The target is an SCP2 sterol-binding domain-containing protein from an Alphaproteobacteria bacterium, possibly just one domain of it.

Target sequence: MTLDTLIARFQDKLKTHPDFRATVKFDLGADGILLVDSTSRPGKVAAQDGEAQLTLTLAKDLLLGFMAGTKDPNVAYLTGKLKVKGPMGLAMKLNALLED

The binder is a 125-residue nanobody (VHH). Starting sequence: QVQLVESGGGSVQAGGSLRLSCAASGSLDGMDYLGWFRQAPGKEREGVAALRKSDGSQYYANSVKGRFTVSLDNAKNTVYLQMNSLKPEDTALYYCAALKTDAGRRYTLPIEIYWGQGTQVTVSA

In silico complex, binder last:
């Protein structure tokens, strides 16, 4: 599954979650960076680096697993496969975007 | 409402063992995961080992698998991390954590996290 697929899914999630207002970065290592900027409308999702309030560092396949409901973000966080930089309260609001 | 206090840190030579303790004051009944994180100088805090309270499942970072064991003593309200075959790269400040998840939802980030103050582990070559 490509970054374009992730971009499309996050764009759809932003449309159905207008209360989510933040700049979040997904650092996927060698697979690149996704920047989700929903601080203004319409929200934007792009394969680019930038400043963000929150950075999640994880493998691309792990992020896909979160969104498919096949991987547990709690287990990933507790075992170092997911790293979170920024306010954890903001990270918790991502649950709506990460669920399938 | 839960306070976590770590102890058992210290200095040890490579190959040695340490057992960390995390005493909880207050009830752990509402917590879904209990675990340990560590933060080495200049690095982000990272999860190391965890226990799911509902079924006792244990989870480990790849870097510690086979060397570290997490456990819970319900009678003492205490979480342990047994660390064997320690390496210099295990040097870090170790934090105990208790995680509450969203009831009835699967595979979501935690909604509350309680942290201890940390206990230092130093492993010399």
């Amino acid at each position: 599954m490509t970054l374009d697929t992730l971009i499309a899914r996050f764009q759809d999630k932003l449309k159905t979650h207008p209360d989510f207002r933040a700049t979040v970065k997904f650092d996927l290592g060698a697979d690149g960076i996704l920047l989700v900027d929903s601080t203004s409308r319409p929200g934007k999702v792009a394969a680019q680096d930038g400043e963000a309030q929150l950075t999640l560092t994880l493998a691309k396949d792990l992020l896909l697993g979160f969104m498919a409901g096949t991987k547990d973000p709690n287990v990933a966080y507790l075992t170092g496969k997911l790293k979170v930089k920024g306010p954890m309260g903001l990270a918790m609001k991502l649950n709506a975007l990460l669920e399938d | 409402q839960v306070q976590l206090v770590e102890s058992g840190g210290g200095s040890v030579q490579a190959g040695g063992s340490l057992r960390l303790s995390c005493a909880a004051s207050g009830s752990l009944d509402g917590m879904d995961y209990l675990g340990w994180f560590r933060q080495a100088p200049g690095k982000e805090r990272e999860g190391v080992a965890a226990l799911r309270k509902s079924d006792g499942s244990q989870y480990y970072a790849n870097s510690v698998k086979g060397r570290f064991t997490v456990s819970l003593d319900n009678a003492k309200n205490t979480v342990y991390l047994q660390m064997n075959s320690l390496k210099p790269e295990d040097t870090a400040l170790y934090y105990c954590a208790a995680l509450k998840t969203d009831a009835g939802r699967r595979y979501t980030l935690p909604i509350e996290i309680y942290w201890g103050q940390g206990t230092q582990v130093t492993v010399s070559a």

The site on the target is mostly helical, with nonpolar residues such as P73, V75, L78, M88, M92 and L98 alongside polar N74 and N95. The acidic D72 and E99 lie in loops. Numbering is sequential along each chain and follows no antibody scheme.

None of these binders has been made or tested, and all structures and binding effects are computed. Each candidate carries replacements in the nanobody and is compared with the reference, the best design so far, which at first is the starting sequence.

Q: How does R105Y + Y107K compare with the reference in affinity?

A: It is predicted to match the reference closely, and is not kept. In CDR3, Y105 gives up arginine's salt bridge to the target's E99. K107 trades tyrosine's packing along target residues G69 to D72 for contact with G69 alone, including a hydrogen bond to its backbone. Either the lost contacts matter little or the new bond offsets them.

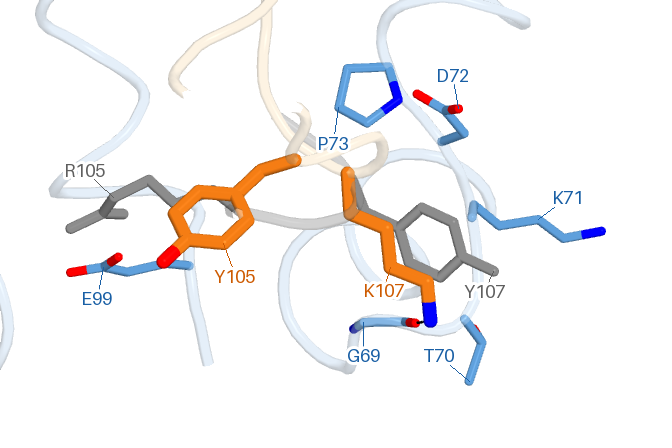
Y107K and R105Y near the target's G69 to P73 and E99, with old side chains in gray, new ones in orange and target residues in blue. The close-ups each come from a single predicted structure, whose polar contacts are dashed; the discussion ignores those that don't recur across predictions.

Q: Should Y33I + L99P + P110T go into the affinity-maturation round?

A: No; it is predicted to undermine binding severely. In the reference, CDR1's Y33 hydrogen-bonds to the target's D72, while CDR3's L99 and P110 rest on the target's L78 and M88. Isoleucine cannot make that bond, and moving a proline could reshape CDR3. The candidate has no reliable modelled placement, so these remain guesses.

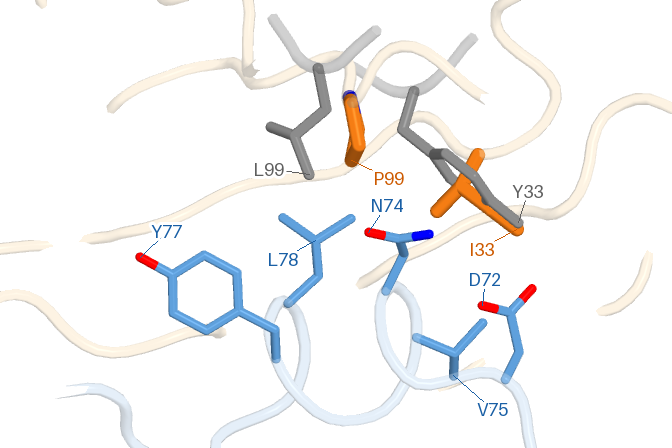
Y33I and L99P beside the target's D72, N74, V75, Y77 and L78.

Q: Does Y33H + G35I + Y59W + L109M improve, impair or maintain binding?

A: It is expected to impair binding greatly. In the reference, the binder's G35 lies just within reach of the target's L78, and CDR2's Y59 leans on the target's V75. Enlarging both could crowd the interface. However, no dependable complex emerges, and the changes at binder positions 33 and 109 cannot be judged separately.

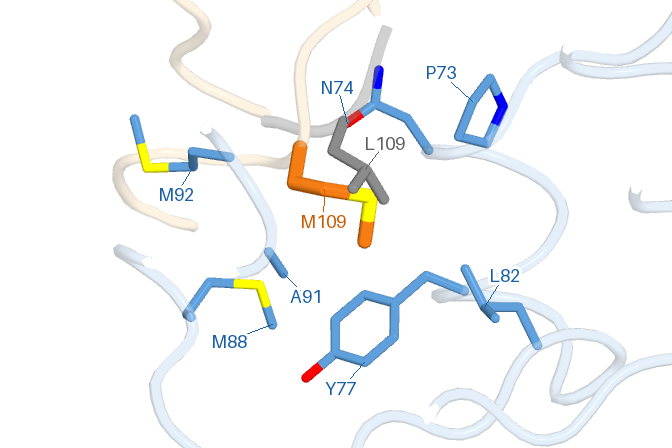
L109M among the target's P73, N74, Y77, L82, M88, A91 and M92.

Q: Real talk, is L109P + P110V good or bad news for binding?

A: It's neutral news in the prediction, so the reference stays. The binder shifts, and P109 lies against the target's P73, N74 and Y77, losing leucine's contact with L98. Proline also lacks the amide hydrogen to donate a backbone bond, and the bond to the target's N95 disappears. V110 meets the target's Y77 instead of M88. The new arrangement apparently serves about as well as the old.

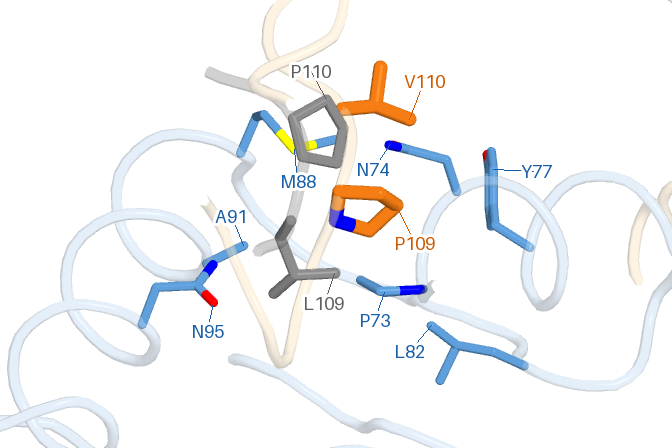
L109P and P110V with target residues including P73, N74, Y77, M88 and N95.

Q: How does Y33K + Y59W + L109Q + I111L measure up against the reference?

A: It falls far short in predicted affinity, and its position on the target is uncertain. Q109 puts a polar amide where leucine meets the target's nonpolar P73 and L98, and K33 removes a ring that covers the target's V75 and L78. Y59W appears in a second heavy loss, though again in company.

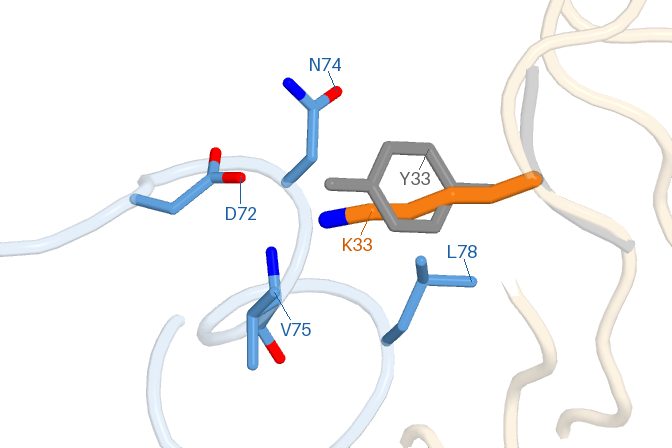
Y33K laid onto the reference's pose, near the target's D72, N74, V75 and L78.

Q: Is T108G + I111L worth taking into affinity maturation?

A: It is optional, as predicted binding is about unchanged, and the reference stands. G108 loses threonine's packing on the target's N95, but its backbone still bonds to N74 and now to D72 too, suggesting that the side chain is dispensable. L111 settles on the target's M92 as the binder's I113 leaves it.

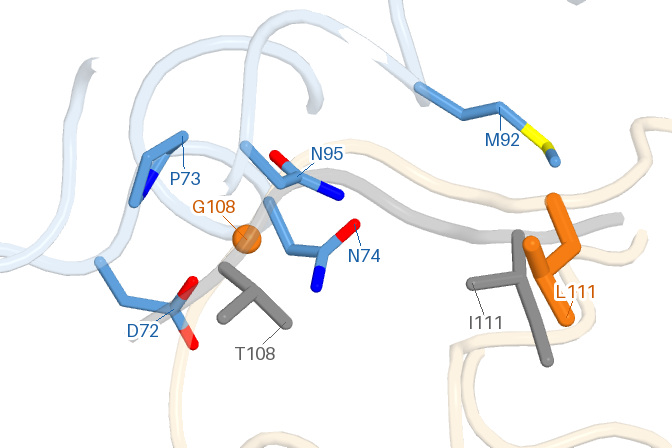
T108G and I111L near the target's D72, P73, N74, M92 and N95.

Q: What is the likely effect of Y33G + R105I on binding?

A: It is predicted to impair binding. G33 loses the hydrogen bond to the target's D72 and the packing on N74, V75 and L78, while I105 loses the salt bridge to the target's E99. The binder's R52 pairs with D72, but its D32 brings a like charge close. Since losing the E99 bridge was tolerated earlier, emptying position 33 is the stronger suspect.

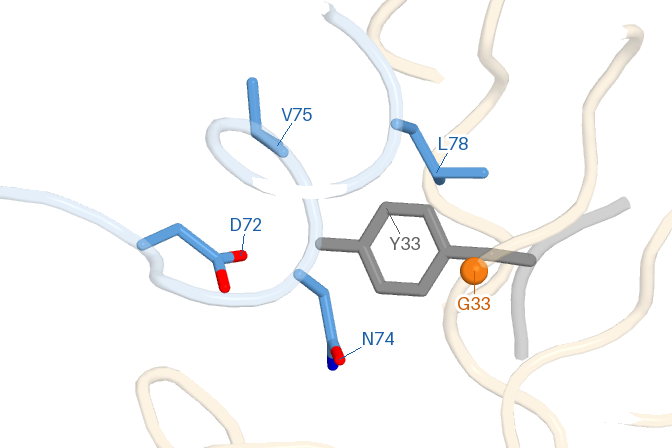
Y33G beside the target's D72, N74, V75 and L78.

Q: What's the news for binding with Y59I + L99Y + P110H + I113Y?

A: Bad: predicted binding suffers badly. Aromatic rings with polar groups replace the binder's L99, P110 and I113, which fit against the target's Y77, L78, M88 and M92, while I59 removes a ring from the target's V75. Crowding is plausible, but there is no trustworthy structure to show it.

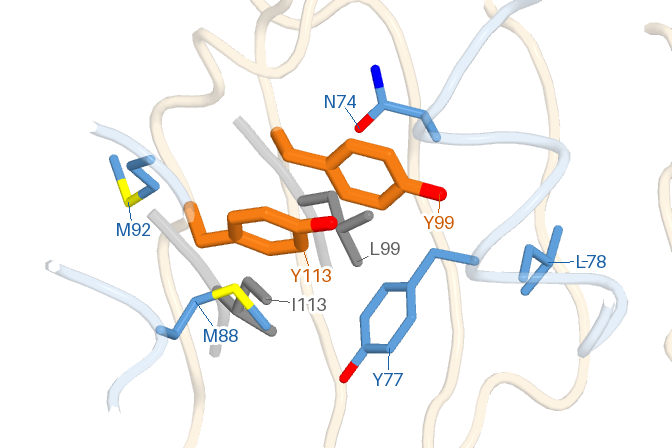
I113Y and L99Y near the target's N74, Y77, L78, M88 and M92.

Q: Where does Y33H + L109F stand against the reference in affinity?

A: It is predicted to outperform the reference, and takes its place. F109 keeps leucine's contacts with the target's P73, N95 and L98 and extends to L56, F66, L82 and A91. A large nonpolar ring seems well suited to this hydrophobic pocket.

The smaller H33 gives up packing on the target's V75 and L78 but preserves the hydrogen bond to D72, which also gains a salt bridge from the binder's R52. In the framework, A49 adds a backbone bond to the target's L78. The filled pocket is an attractive explanation, though neither replacement is tested alone.

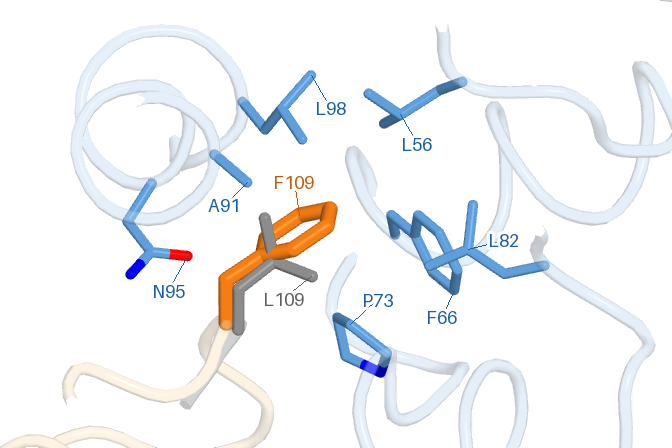
L109F among the target's L56, F66, P73, L82, A91, N95 and L98.

Q: Should Y107F + T108Q go forward to affinity maturation?

A: It is optional; modelled binding seems unaffected, and the pair is left out. F107 lies along the target's G69 to D72, so tyrosine's hydroxyl appears unnecessary. Q108 loses packing on the target's N95 but keeps the backbone bond to N74, as glycine did.

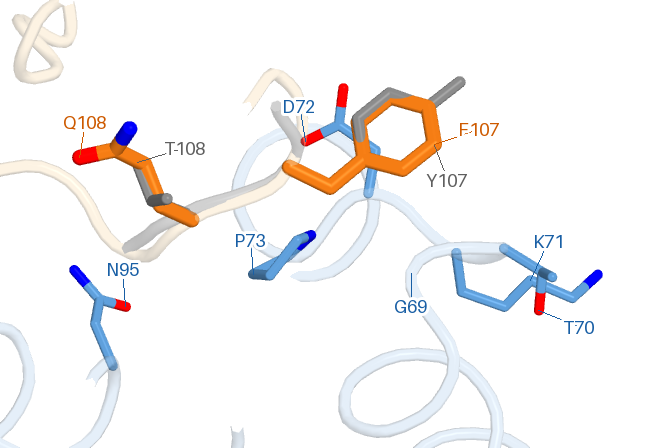
Y107F and T108Q near the target's G69 to P73 and N95.

Q: Would A50V + Y107H improve, impair or maintain binding?

A: It is expected to impair binding sharply. In CDR2, V50 touches the target's V75 as well as L78, but the neighboring A49 loses its backbone bond to L78. H107 retains packing only on the target's D72. Because an earlier candidate tolerated reduced packing at 107, the branched valine may be wedging the backbones apart, though this is unproven.

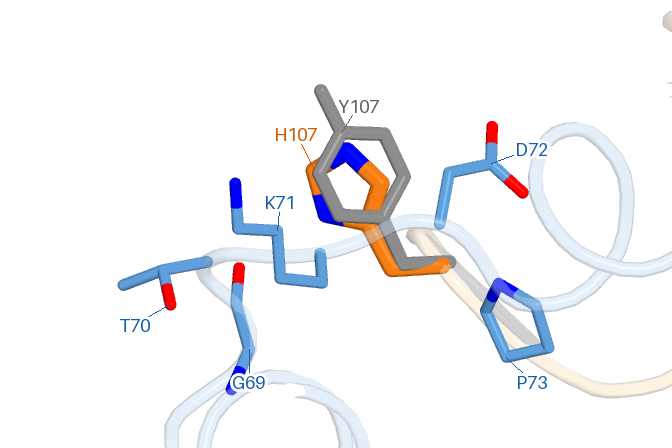
Y107H beside the target's G69, T70, K71, D72 and P73.

Q: Real talk, what does D32G + A103P + T108G + I113V mean for binding?

A: Good news: predicted binding rises, and this becomes the reference. The contacts do little to explain it. G32 and P103 have no lasting hold on the target, G108 keeps the backbone bond to the target's N74, and V113 stays on M88 while leaving Y77. Removing an acid near the target's D72, or stiffening CDR3 with proline, might help.

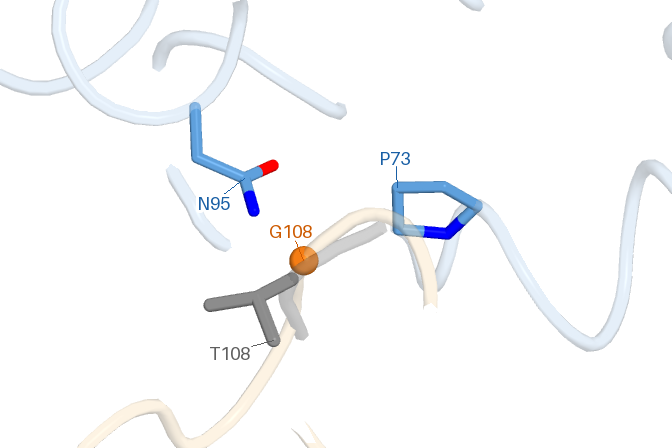
T108G near the target's P73 and N95.

Q: How does H33K + R105S + Y107N + V113M compare in affinity?

A: It is predicted to fall far below the reference. K33 forms a salt bridge with the target's D72, but the binder's R52 loses its own. S105 offers the target's E99 only a hydrogen bond, and N107 swaps broad packing for a bond to the target's G69 backbone. M113 adds contact with the target's Y77, yet F109 slips away from F66 and N95. The new contacts apparently cannot repay these losses.

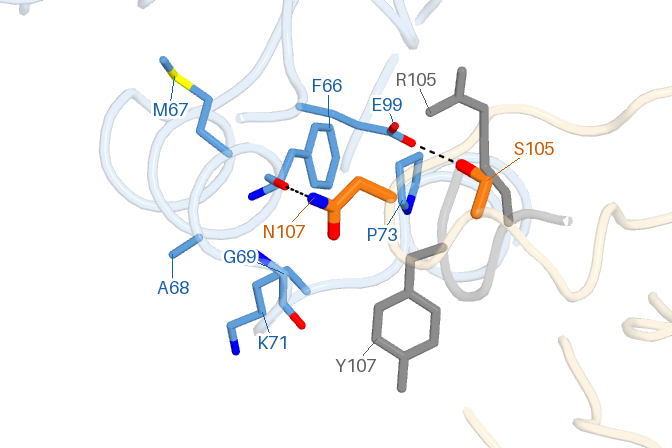
Y107N and R105S with target residues including G69, K71, P73 and E99.

Q: Does L34F + R106Y belong in the affinity-maturation round?

A: It is optional, with binding predicted to stay level, and the reference is unchanged. CDR1 position 34 only grazes the target's L78 with either side chain, and CDR3 position 106 makes no persistent contact. Both probably lie too far outside the interface to matter much.

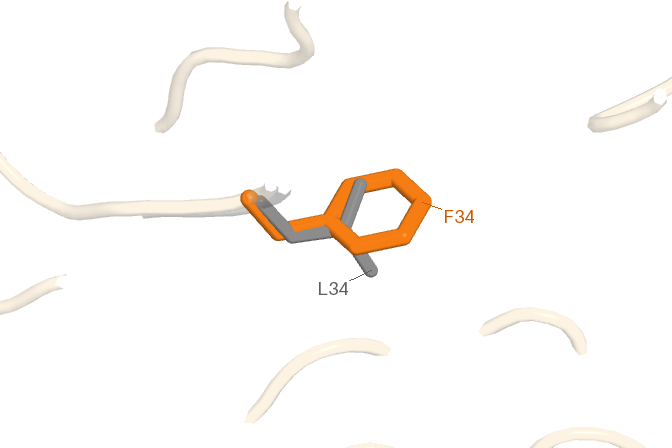
L34F, with no target residue close enough to be drawn.

Q: What should be expected of G35L + D102E + G108Y + I111N?

A: It is predicted to impair binding. L35 now presses on the target's L78, the binder shifts, and its V48 and A49 lose their backbone bonds to L78 while its L99 loses packing there. Y108 keeps the bond to the target's N74, and E102 and N111 contribute little contact. As with A50V, added bulk beside L78 may dislodge more than it adds.

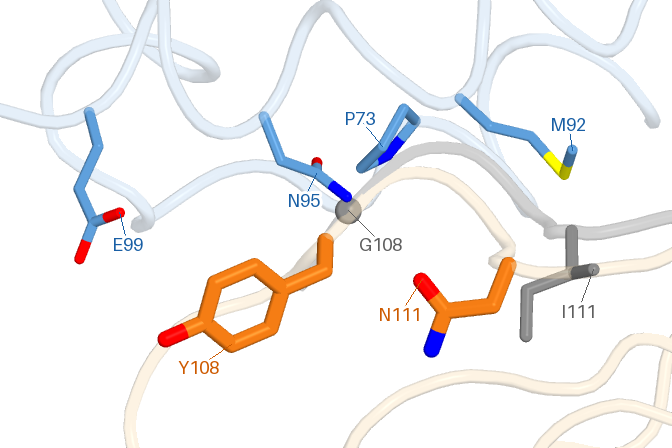
G108Y and I111N near the target's P73, M92, N95 and E99.

Q: Is R105F + F109Y good or bad news for binding?

A: Bad: the predicted loss is large. Y109 stays in the pocket but loses packing on the target's F66 and N95. F105 lies against the target's N95 and E99 without a salt bridge. An aromatic at 105 was tolerated earlier, so the likelier cost is burying tyrosine's hydroxyl among nonpolar side chains.

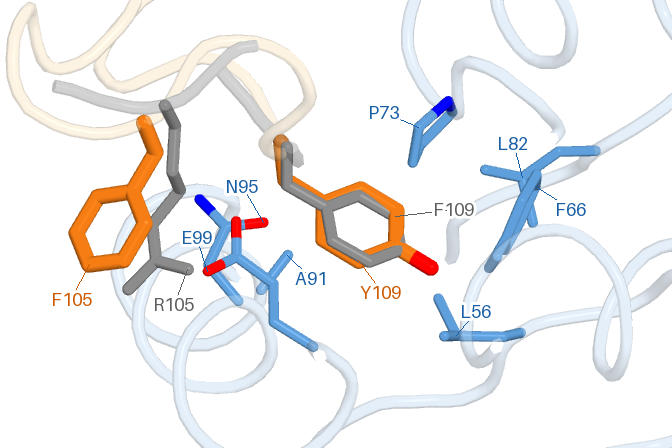
F109Y and R105F with target residues including L56, F66, L82, N95 and E99.

Q: How does R106T + F109M + V113M fare against the reference?

A: It falls short in predicted affinity. M109 suits the pocket's chemistry but no longer reaches the target's L56 and F66, so it probably fills the space less well. M113 spreads onto the target's Y77 and M92, while the binder's P110 loses M88. T106, like the arginine it replaces, stays clear of the target.

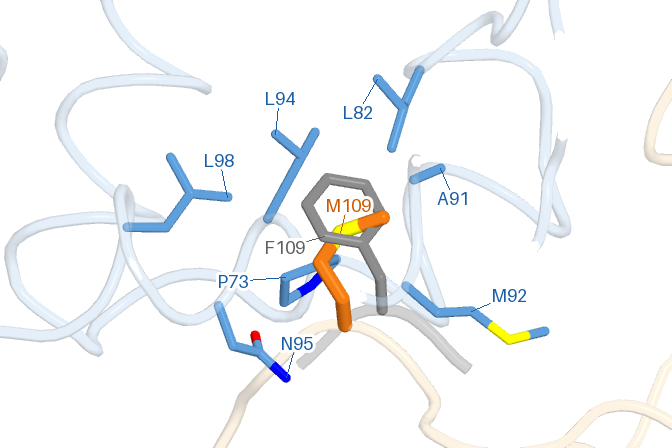
F109M among target residues including P73, L82, A91, N95 and L98.

Q: Should Y59L + Y107T + F109V + P110L enter affinity maturation?

A: No; it is predicted to weaken binding drastically. The short V109 reaches only the target's L94, N95 and L98, while L110 takes over P73 and L82. L59 still meets the target's V75, but T107 loses its packing and the binder's H33 lets go of the target's D72. Leucine next door seems a poor substitute for the ring at 109.

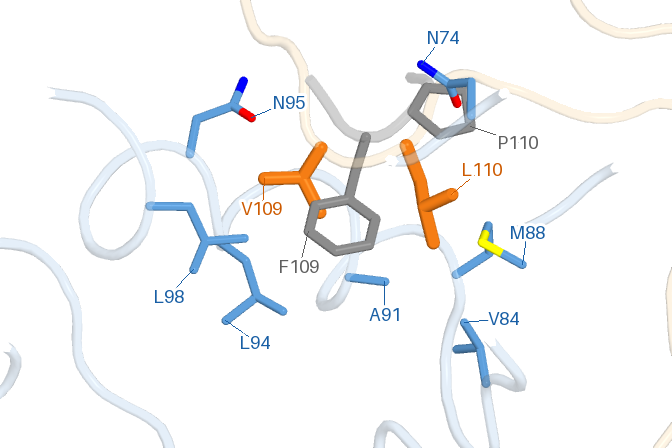
F109V and P110L with target residues including N74, V84, M88, L94 and L98.

Q: Does K53R + G104V + I111K improve, impair or maintain binding?

A: It is predicted to improve binding, and is adopted. K111 packs on the target's M92, which isoleucine only brushed, plausibly using the nonpolar stem of its side chain. The binder's D102 also gains M92 and its R105 lies closer against the target's E99, while Y107 loses packing on the target's T70 to D72. R53 and V104 make no steady contact, so any part they play is probably indirect. No single replacement can be credited.

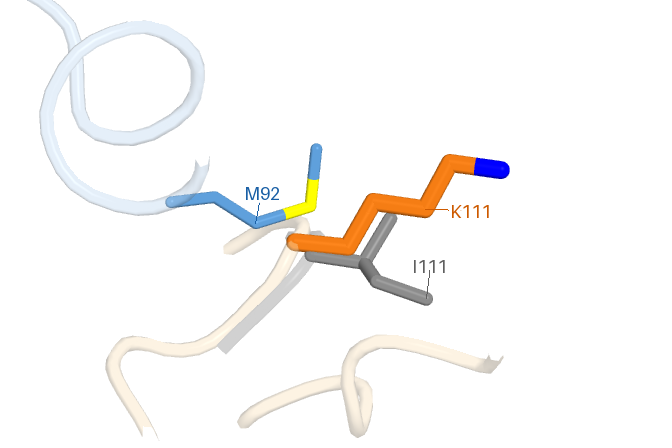
I111K beside the target's M92.

That candidate is the best overall, with a confidently modelled interface and far better predicted binding than the start. It carries D32G + Y33H + K53R + A103P + G104V + T108G + L109F + I111K + I113V.

Final sequence: QVQLVESGGGSVQAGGSLRLSCAASGSLDGMGHLGWFRQAPGKEREGVAALRRSDGSQYYANSVKGRFTVSLDNAKNTVYLQMNSLKPEDTALYYCAALKTDPVRRYGFPKEVYWGQGTQVTVSA

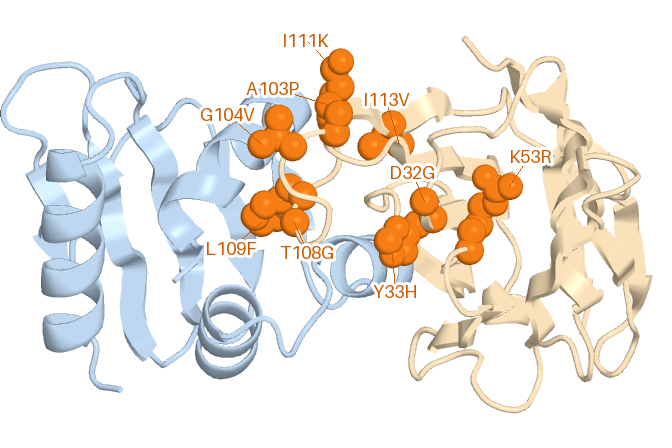
The whole final complex, with the target in pale blue, the binder in pale orange and side chains that differ from the start as orange spheres.

Q: What does this target want from a binder?

A: The predictions favor phenylalanine at binder position 109, filling the pocket lined by the target's L56, F66, P73, L82, A91 and L98. Candidates that exchange it for tyrosine, methionine or valine all lose ground, though each carries other replacements too.

Around the target's L78, they favor nonpolar packing from the binder's F37, A50 and L99, and backbone bonds from V48 and A49. Small residues at 35 and 50 appear to protect that fit. The target's D72 is served by a hydrogen bond from H33 and a salt bridge from R52, and every candidate that replaces the binder's Y59, its contact with V75, does poorly.

In CDR3, the favored design bonds to the target's N74 through the backbone of 108, where the side chain can vary. P110 and V113 cover the target's M88, D102 and K111 meet M92, and R105 pairs with E99, although that bridge seems less essential. The predictions argue against polar or undersized side chains at 109, against removing the side chain at 33, and against extra bulk beside the target's L78.